# Nanobody variants against a bacterial response regulatory domain-containing protein

Target sequence: MGTALVVEDSSTDMQIITSCLQQGGINVLVAHSGEEALAKISTQKPDVIILDIVLPGRSGFEVCRELKTAAETSNIPVVICSTKGGEMDKFWGMKQGADAYLAKPVDQNELVRTVKQLIRP

Starting nanobody (VHH): DVQLVESGGGLVQAGGSLRLSCAASGFSVRTNSMYWGRQAPGKGREWVSGIFSRHGETAYASSVKGRFTISRDNAKNTLYLQMNNLKPEDTALYYCAKVVLTPPILLWSDDYEYWGQGTQVTVSS

Computed backbone of the complex, before any changes:
């Protein structure tokens, strides 16, 4: 059983994403900003990070790049999950180091499958 | 040493198909995000299609979506681009690239990416 950190500032989207993961048997930690996410990671490393692009302060693209360039977090898979679902947004997420990019509204089966594939070595 | 060698380009009539290959060495195509880009004469570089590391999710530029398919063969350490229904505007030097993340880095820059010399695709009308 793995643990996902969900980084999302929308209470509606947070509940949708966490419910999907929990129904898939995945433990969930939550954060409402990039800064909160970094603090929680320093206390407990998740097996995967689910990251929205639209966040207060720094964008999810910037947060993703920071996570992927810092030694302590670079090995943690990052899934971007965002209303920005265009092909250019996917490509930009790839260039920031994201391991997957899922458009909202989230398909539960796709989210759970993606997370489980990334958590497995 | 990281090396990328593109092949499979050529002259083809509009509506035709080509399959490009990118033989990679020095790293694994399975664990590194990669993409195809192209550059037409007198124009800047344009991304074409990308594939995410490990998960293998794909993305396509709107101009090629539905006509081009990116794929990889992890055993051969090779990236592919299947190009169908080619149009004269697809004429370009096609190159593959490996995404590299190094701090600090410009969000829109590919200064630290590895890319090959490219293979020419020419589509006649």
């Amino acid at each position: 059983m793995g643990t996902a950190l969900v980084v999302e500032d929308s209470s509606t989207d947070m509940q949708i994403i966490t419910s999907c993961l929990q129904q898939g048997g995945i433990n969930v930690l939550v954060a409402h900003s990039g800064e909160e996410a970094l603090a929680k990671i320093s206390t407990q490393k998740p097996d995967v990070i689910i990251l929205d692009i639209v966040l207060p302060g720094r964008s999810g693209f910037e947060v993703c790049r920071e996570l992927k360039t810092a030694a302590e977090t670079s090995n943690i898979p990052v899934v971007i999950c965002s209303t920005k679902g265009g092909e250019m947004d996917k490509f930009w997420g790839m260039k920031q180091g994201a391991d997957a990019y899922l458009a909202k509204p989230v398909d539960q089966n796709e989210l759970v499958r993606t997370v489980k594939q990334l958590i497995r070595p | 040493d990281v090396q990328l060698v593109e092949s499979g380009g050529g002259l083809v009539q509009a509506g035709g198909s080509l399959r490009l290959s990118c033989a990679a060495s020095g790293f694994s195509v399975r664990t590194n995000s990669m993409y195809w880009g192209r550059q037409a004469p007198g124009k800047g570089r344009e991304w074409v299609s990308g594939i995410f590391s490990r998960h293998g999710e794909t993305a396509y530029a709107s101009s090629v979506k539905g006509r081009f398919t990116i794929s990889r063969d992890n055993a051969k350490n090779t990236l592919y681009l299947q190009m169908n229904n080619l149009k004269p505007e697809d004429t370009a030097l096609y190159y593959c690239a490996k995404v590299v993340l190094t701090p600090p880095i410009l969000l829109w820059s590919d200064d630290y990416e590895y890319w090959g010399q490219g293979t020419q695709v020419t589509v006649s009308s």

The site centers on the target's helical stretch from E87 to Q96 and the loop and strand that follow, through Y101. In the starting binder, Y35 and W47 meet target F91, while S33, Y35 and F52 gather around target M94. Binder E57, K65 and E113 form salt bridges with target K90, E87 and K95, respectively.

All structures and binding effects are computed, not measured. Numbering is sequential along each chain, and each variant is compared with its parent, the best design so far.

## L107P

L107P is predicted to improve binding greatly. In CDR3, a leucine that grazes target Q96 becomes a proline that grazes target R65. Binder Y35, T58 and P104 gain contacts with target K95, K90 and E66, respectively, although binder E113 stops packing against K95. Proline may help by restricting the loop's shape. This variant becomes the parent.

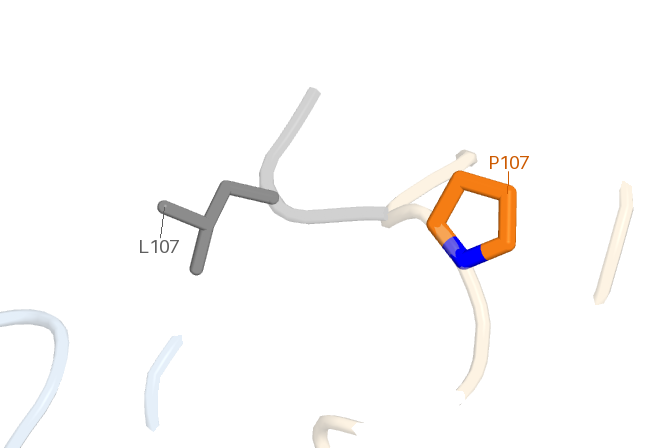
L107P, with the old binder overlaid on the new pose: old side chain gray, new orange, and no target residue (blue in other close-ups) near enough to draw. The close-ups each come from a single predicted structure, whose polar contacts are dashed; the description keeps to bonds found in a majority of the models.

## H55S + W108Y

The model suggests that H55S + W108Y raises affinity. In CDR2, serine replaces histidine's glancing contacts with hydrogen bonds to the target's D99 backbone and, through its own backbone, to Q117. In CDR3, tyrosine keeps tryptophan's packing against target R65 and W92 but not K95, which gains a salt bridge with binder D110. Either mutation could be responsible, and both carry forward.

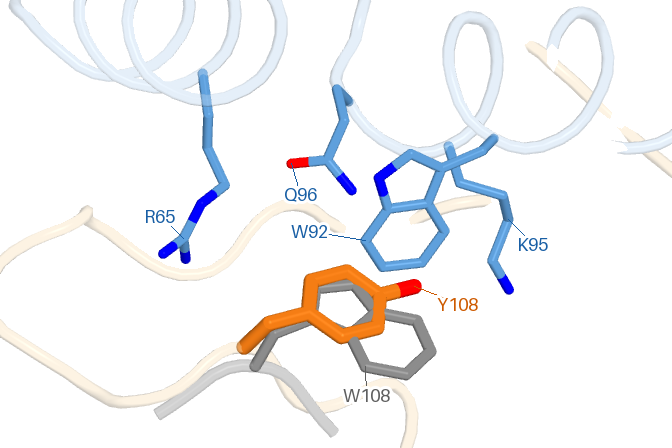
W108Y with target R65, W92, K95 and Q96.

## P104D

The predicted binding call for P104D is a loss. The CDR3 proline rests against target E66, whereas aspartate finds no lasting partner, and binder Y35 and L101 lose contact with target K95 and T69, respectively. Lost packing and an acid placed near E66 are plausible causes.

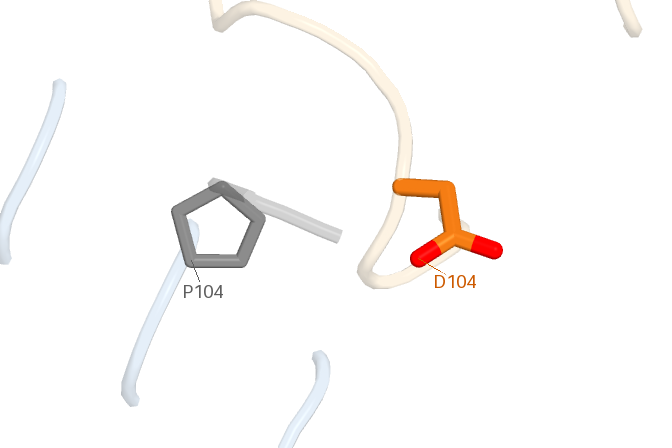
P104D, with the old binder overlaid on the new pose and no target residue near enough to draw.

## L106D

L106D makes for a worse predicted binder. This CDR3 leucine only brushes target R65, and aspartate forms no salt bridge in its place. Hydrogen bonds from binder Y35 to target K95 and binder T58 to target K90 disappear, suggesting an indirect cost.

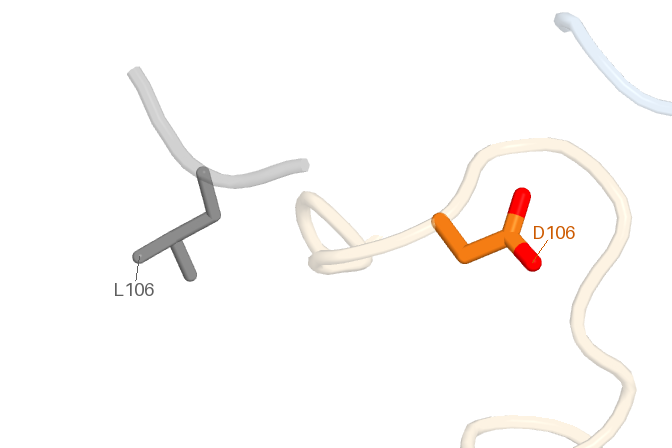
L106D, with the old binder overlaid on the new pose and no target residue in drawing range.

## S55R + Y108N

S55R + Y108N strongly destabilizes the modelled complex. Arginine gives up serine's bond to the target D99 backbone and reaches target T114, Q117 and L118, but lies near the positive charge of target R113. Asparagine loses tyrosine's packing against target R65 and W92. Repulsion and the missing ring may both contribute.

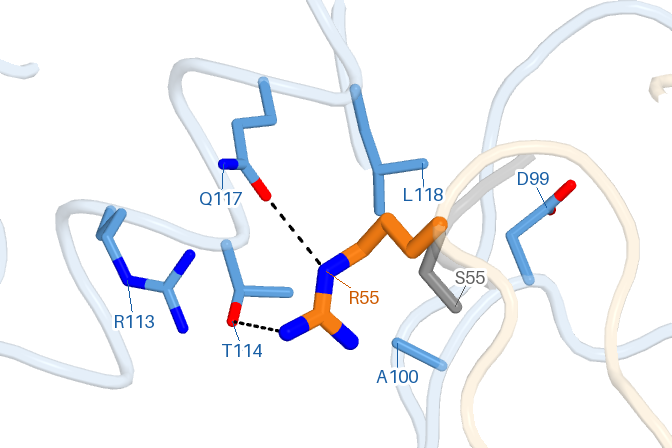
S55R with target D99, A100, R113, T114, Q117 and L118.

## F52L + R54K

With F52L + R54K, the binder is expected to bind less avidly than the parent. In CDR2, phenylalanine spans target K90, M94 and A98 through Y101, while leucine reaches only M94 and A100. Lysine lacks arginine's salt bridge to target D99 and backbone hydrogen bond to target Q117. Either loss could matter.

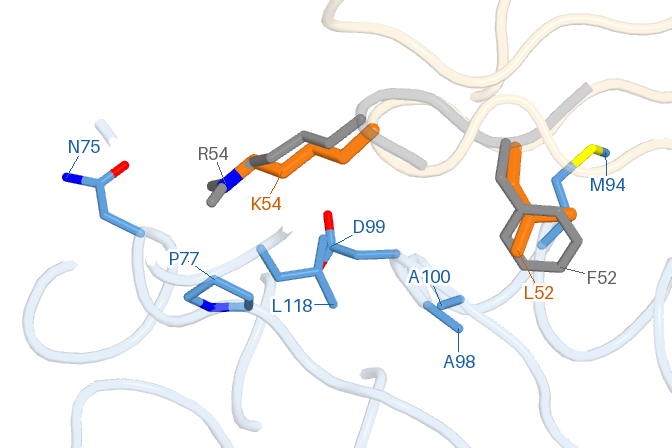
F52L + R54K with target residues including M94, D99, A100 and L118.

## I105S

Introduced into this binder, I105S has essentially no predicted effect on binding. Neither side chain holds a target contact at this CDR3 position, which may explain the tolerance. Binder P104 picks up target T69, but the parent stays.

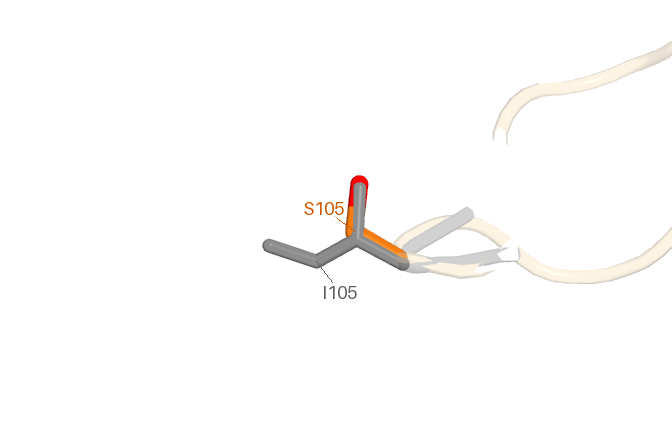
I105S, with no target residue near enough to draw.

## I105S + E113D

The model puts affinity higher with I105S + E113D. Binder position 105 still makes no lasting contact, and the shorter acid at CDR3 position 113 keeps the salt bridge to target K95. Binder Y108 gains packing against K95, and binder P104 against target R65. Since I105S alone is neutral, E113D probably supplies the gain, though the two may cooperate. Both carry forward.

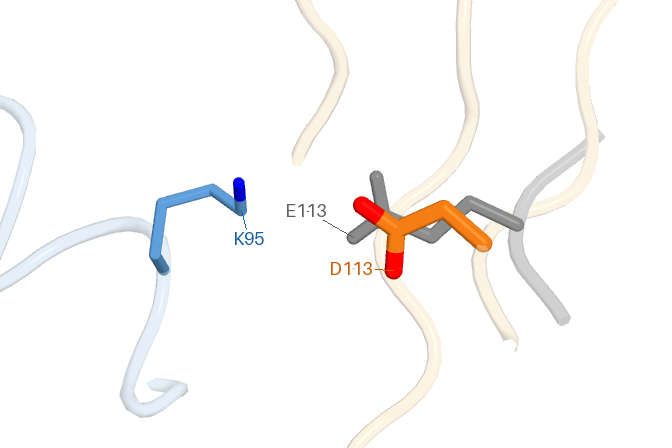
E113D with target K95.

## E57T + L101I

The computed binding call for E57T + L101I is no appreciable change. In CDR2, threonine loses glutamate's salt bridge to target K90 and hydrogen bond to the target Y101 backbone. In CDR3, isoleucine keeps leucine's contacts and adds target R65, although neighboring binder residues lose hydrogen bonds to that arginine. The effects may offset each other, and neither mutation is kept.

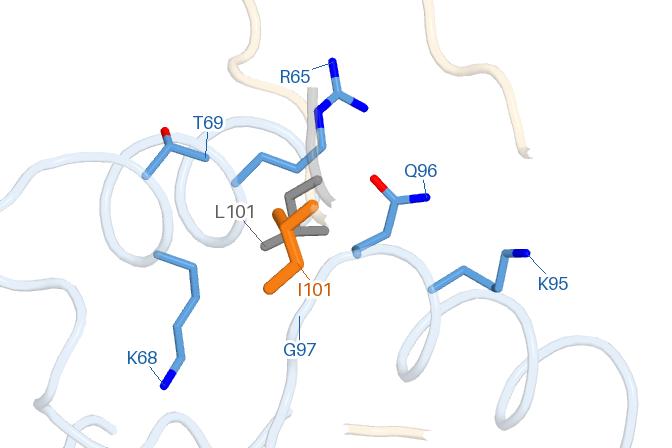
L101I with target R65, K68, T69, K95, Q96 and G97.

## S33M + F52T

S33M + F52T makes for a much worse binder in the model. In CDR1, methionine adds target F91 and K95 to serine's contact with M94. Threonine, however, retains only M94 from phenylalanine's broad footprint, and binder Y35 loses its own M94 contact. Removing the ring and crowding this patch may both hurt.

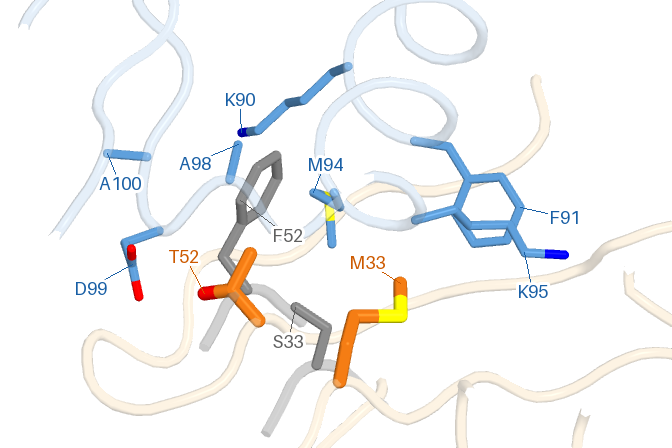
S33M + F52T with target residues including F91, M94, K95 and A100.

## Y35H + P104A

Y35H + P104A is predicted to destabilize the complex severely. Histidine in CDR1 keeps none of tyrosine's packing against target F91, M94 and K95. Alanine touches target E62 instead of proline's partners, R65 and E66. Two patches change together, so the cost cannot be assigned to one.

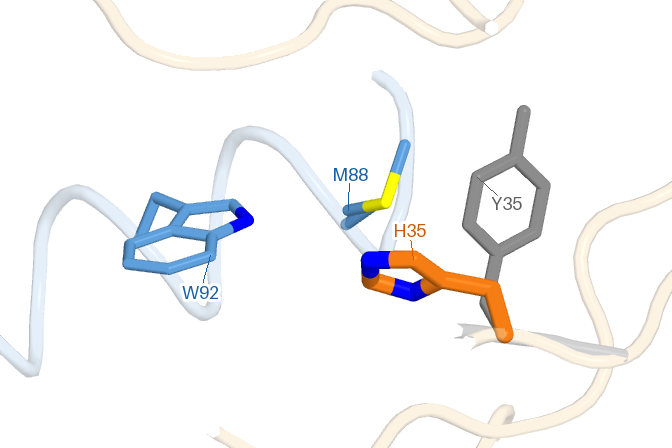
Y35H with target M88 and W92, the old binder overlaid on the new pose.

## F52N

The F52N binder is expected to hold the target less tightly than the parent. Asparagine touches target M94 and D99 and hydrogen-bonds to the A98 backbone, but loses K90, G93, A100 and Y101. Binder S53 and S55 also lose hydrogen bonds. A new polar contact apparently cannot replace broad aromatic packing.

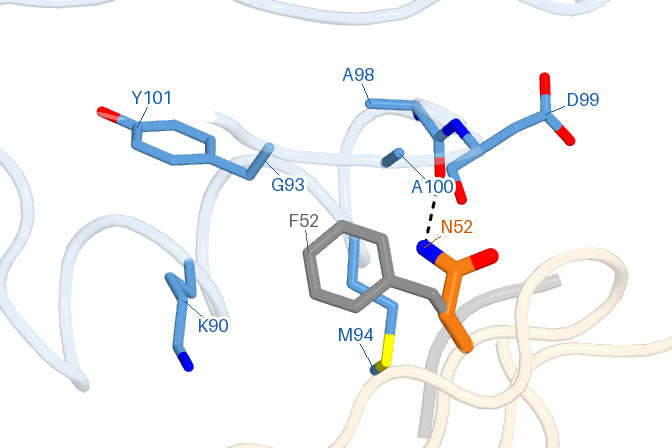
F52N with target K90, G93, M94 and A98 through Y101.

## S33R + L106D

S33R + L106D greatly impairs predicted binding. Arginine keeps serine's contact with target M94 and bonds to target G97 and D99, but approaches the like-charged target K68, while binder R54 loses its D99 salt bridge. Aspartate loses the backbone hydrogen bond that L106 makes to target R65. L106D alone is unfavorable in an earlier parent, and competition for D99 may add to the cost.

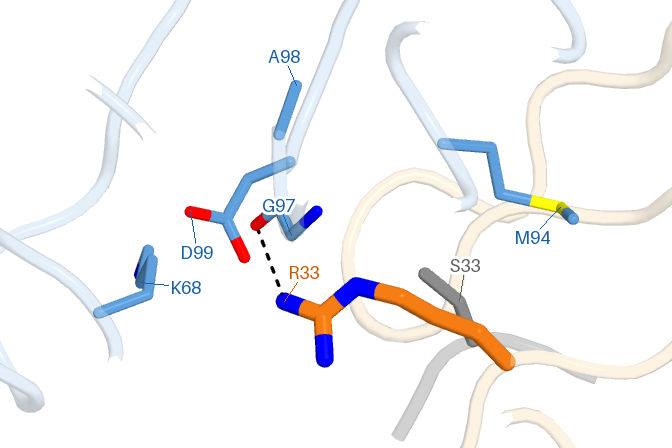
S33R with target K68, M94, G97, A98 and D99.

## S55N

The model suggests that S55N leaves affinity far lower. Serine lies against target A100 and hydrogen-bonds with target D99 and Q117, whereas asparagine merely skims D99 and A100. Binder S53 loses its bond to D99, and binder D110 its salt bridge to target K95. Polarity alone seems insufficient at a position that suits a small hydroxyl.

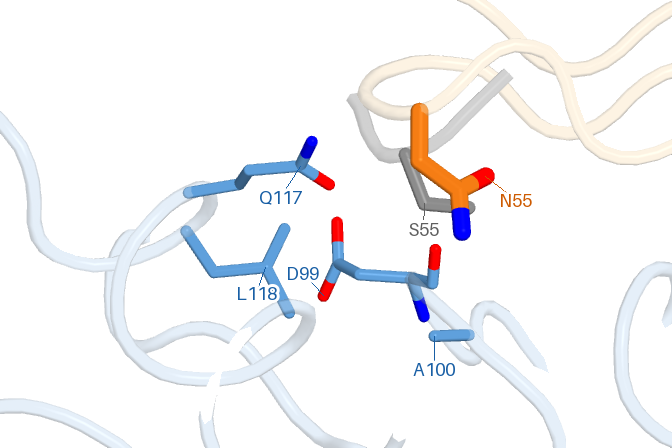
S55N with target D99, A100, Q117 and L118.

## T58K + A59R

The predicted call for T58K + A59R is a large loss of binding. In CDR2, lysine loses threonine's backbone hydrogen bond to target K90. Arginine trades alanine's contact with target F91 for a bond to the target Y101 backbone and a place against K90. Extra positive charge beside that lysine is probably unfavorable.

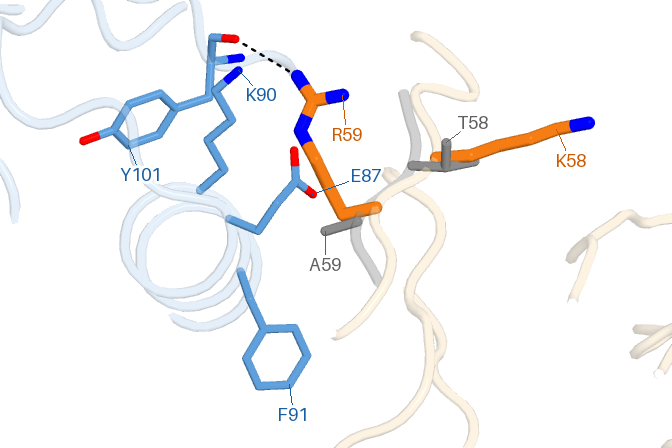
T58K + A59R with target E87, K90, F91 and Y101.

## S55A + P104Q

S55A + P104Q makes for a far weaker predicted binder. Alanine lacks serine's hydroxyl, and the hydrogen bonds to target D99 and Q117 disappear. Glutamine loses proline's packing against target R65 and E66. New CDR3 contacts with target R65 and K95 apparently do not compensate.

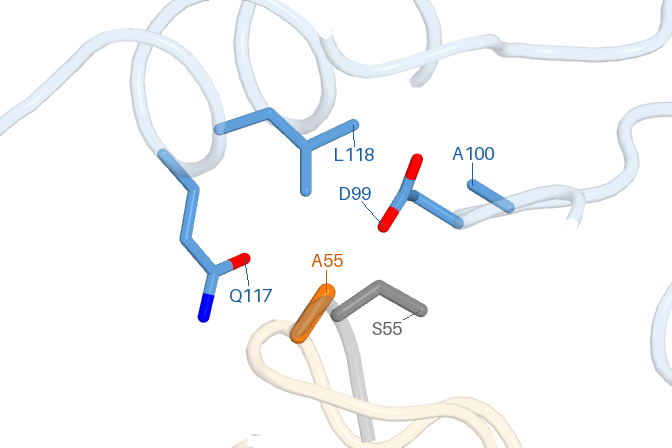
S55A with target D99, A100, Q117 and L118.

## E57W + L101D

E57W + L101D sharply destabilizes the computed complex. No reliable pose emerges, so the new contacts are unknown. Tryptophan removes the acid paired with target K90, and aspartate puts a charge where leucine lies against target K68, T69, Q96 and G97. Either could be disruptive.

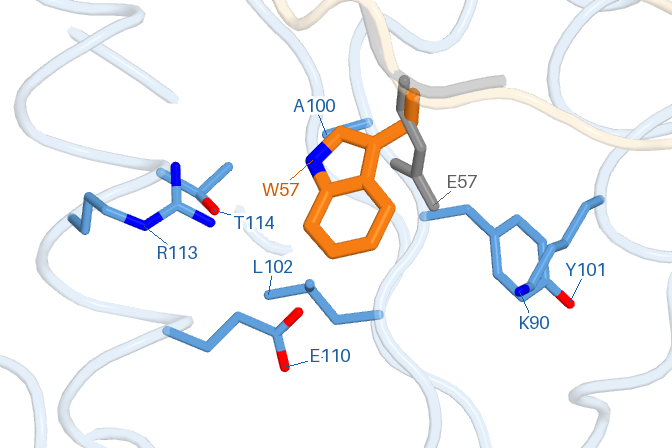
E57W with target residues including K90, A100, Y101 and R113.

## The resulting design

The best design carries H55S + I105S + L107P + W108Y + E113D. It is predicted to bind far better than the start, with a confidently modelled interface.

Final sequence: DVQLVESGGGLVQAGGSLRLSCAASGFSVRTNSMYWGRQAPGKGREWVSGIFSRSGETAYASSVKGRFTISRDNAKNTLYLQMNNLKPEDTALYYCAKVVLTPPSLPYSDDYDYWGQGTQVTVSS

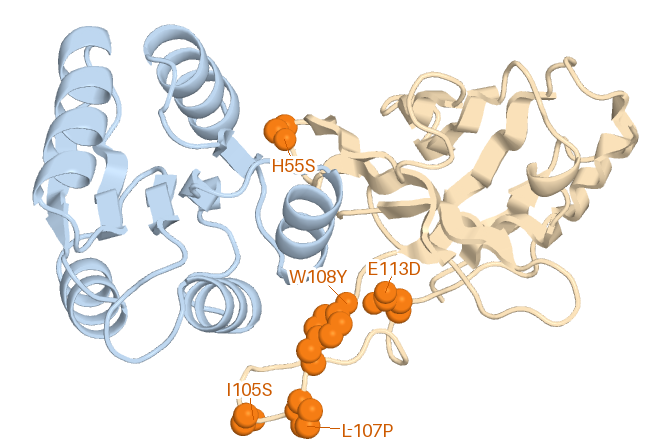
The whole final complex, target pale blue and binder pale orange, with side chains that differ from the start as orange spheres.

## What this target wants

The predictions favor aromatic packing around target F91 and M94, supplied by binder Y35 and F52, with W47 alongside and Y108 against target W92. They favor serine at binder position 55, bonded to the target D99 backbone, and acids facing target K95, as binder D110 and D113 do. Binder R54 and E57 pair with target D99 and K90, although E57T is tolerated together with L101I.

In CDR3, the preferred pattern is a branched hydrophobic residue at 101 and prolines at 104 and 107, while 105 accepts isoleucine or serine. The predictions argue against shrinking binder F52, enlarging S55, or placing aspartate at 104 or 106. Paired mutations also caution, less directly, against bulk at binder position 33 and added positive charge near target K68, K90 or R113.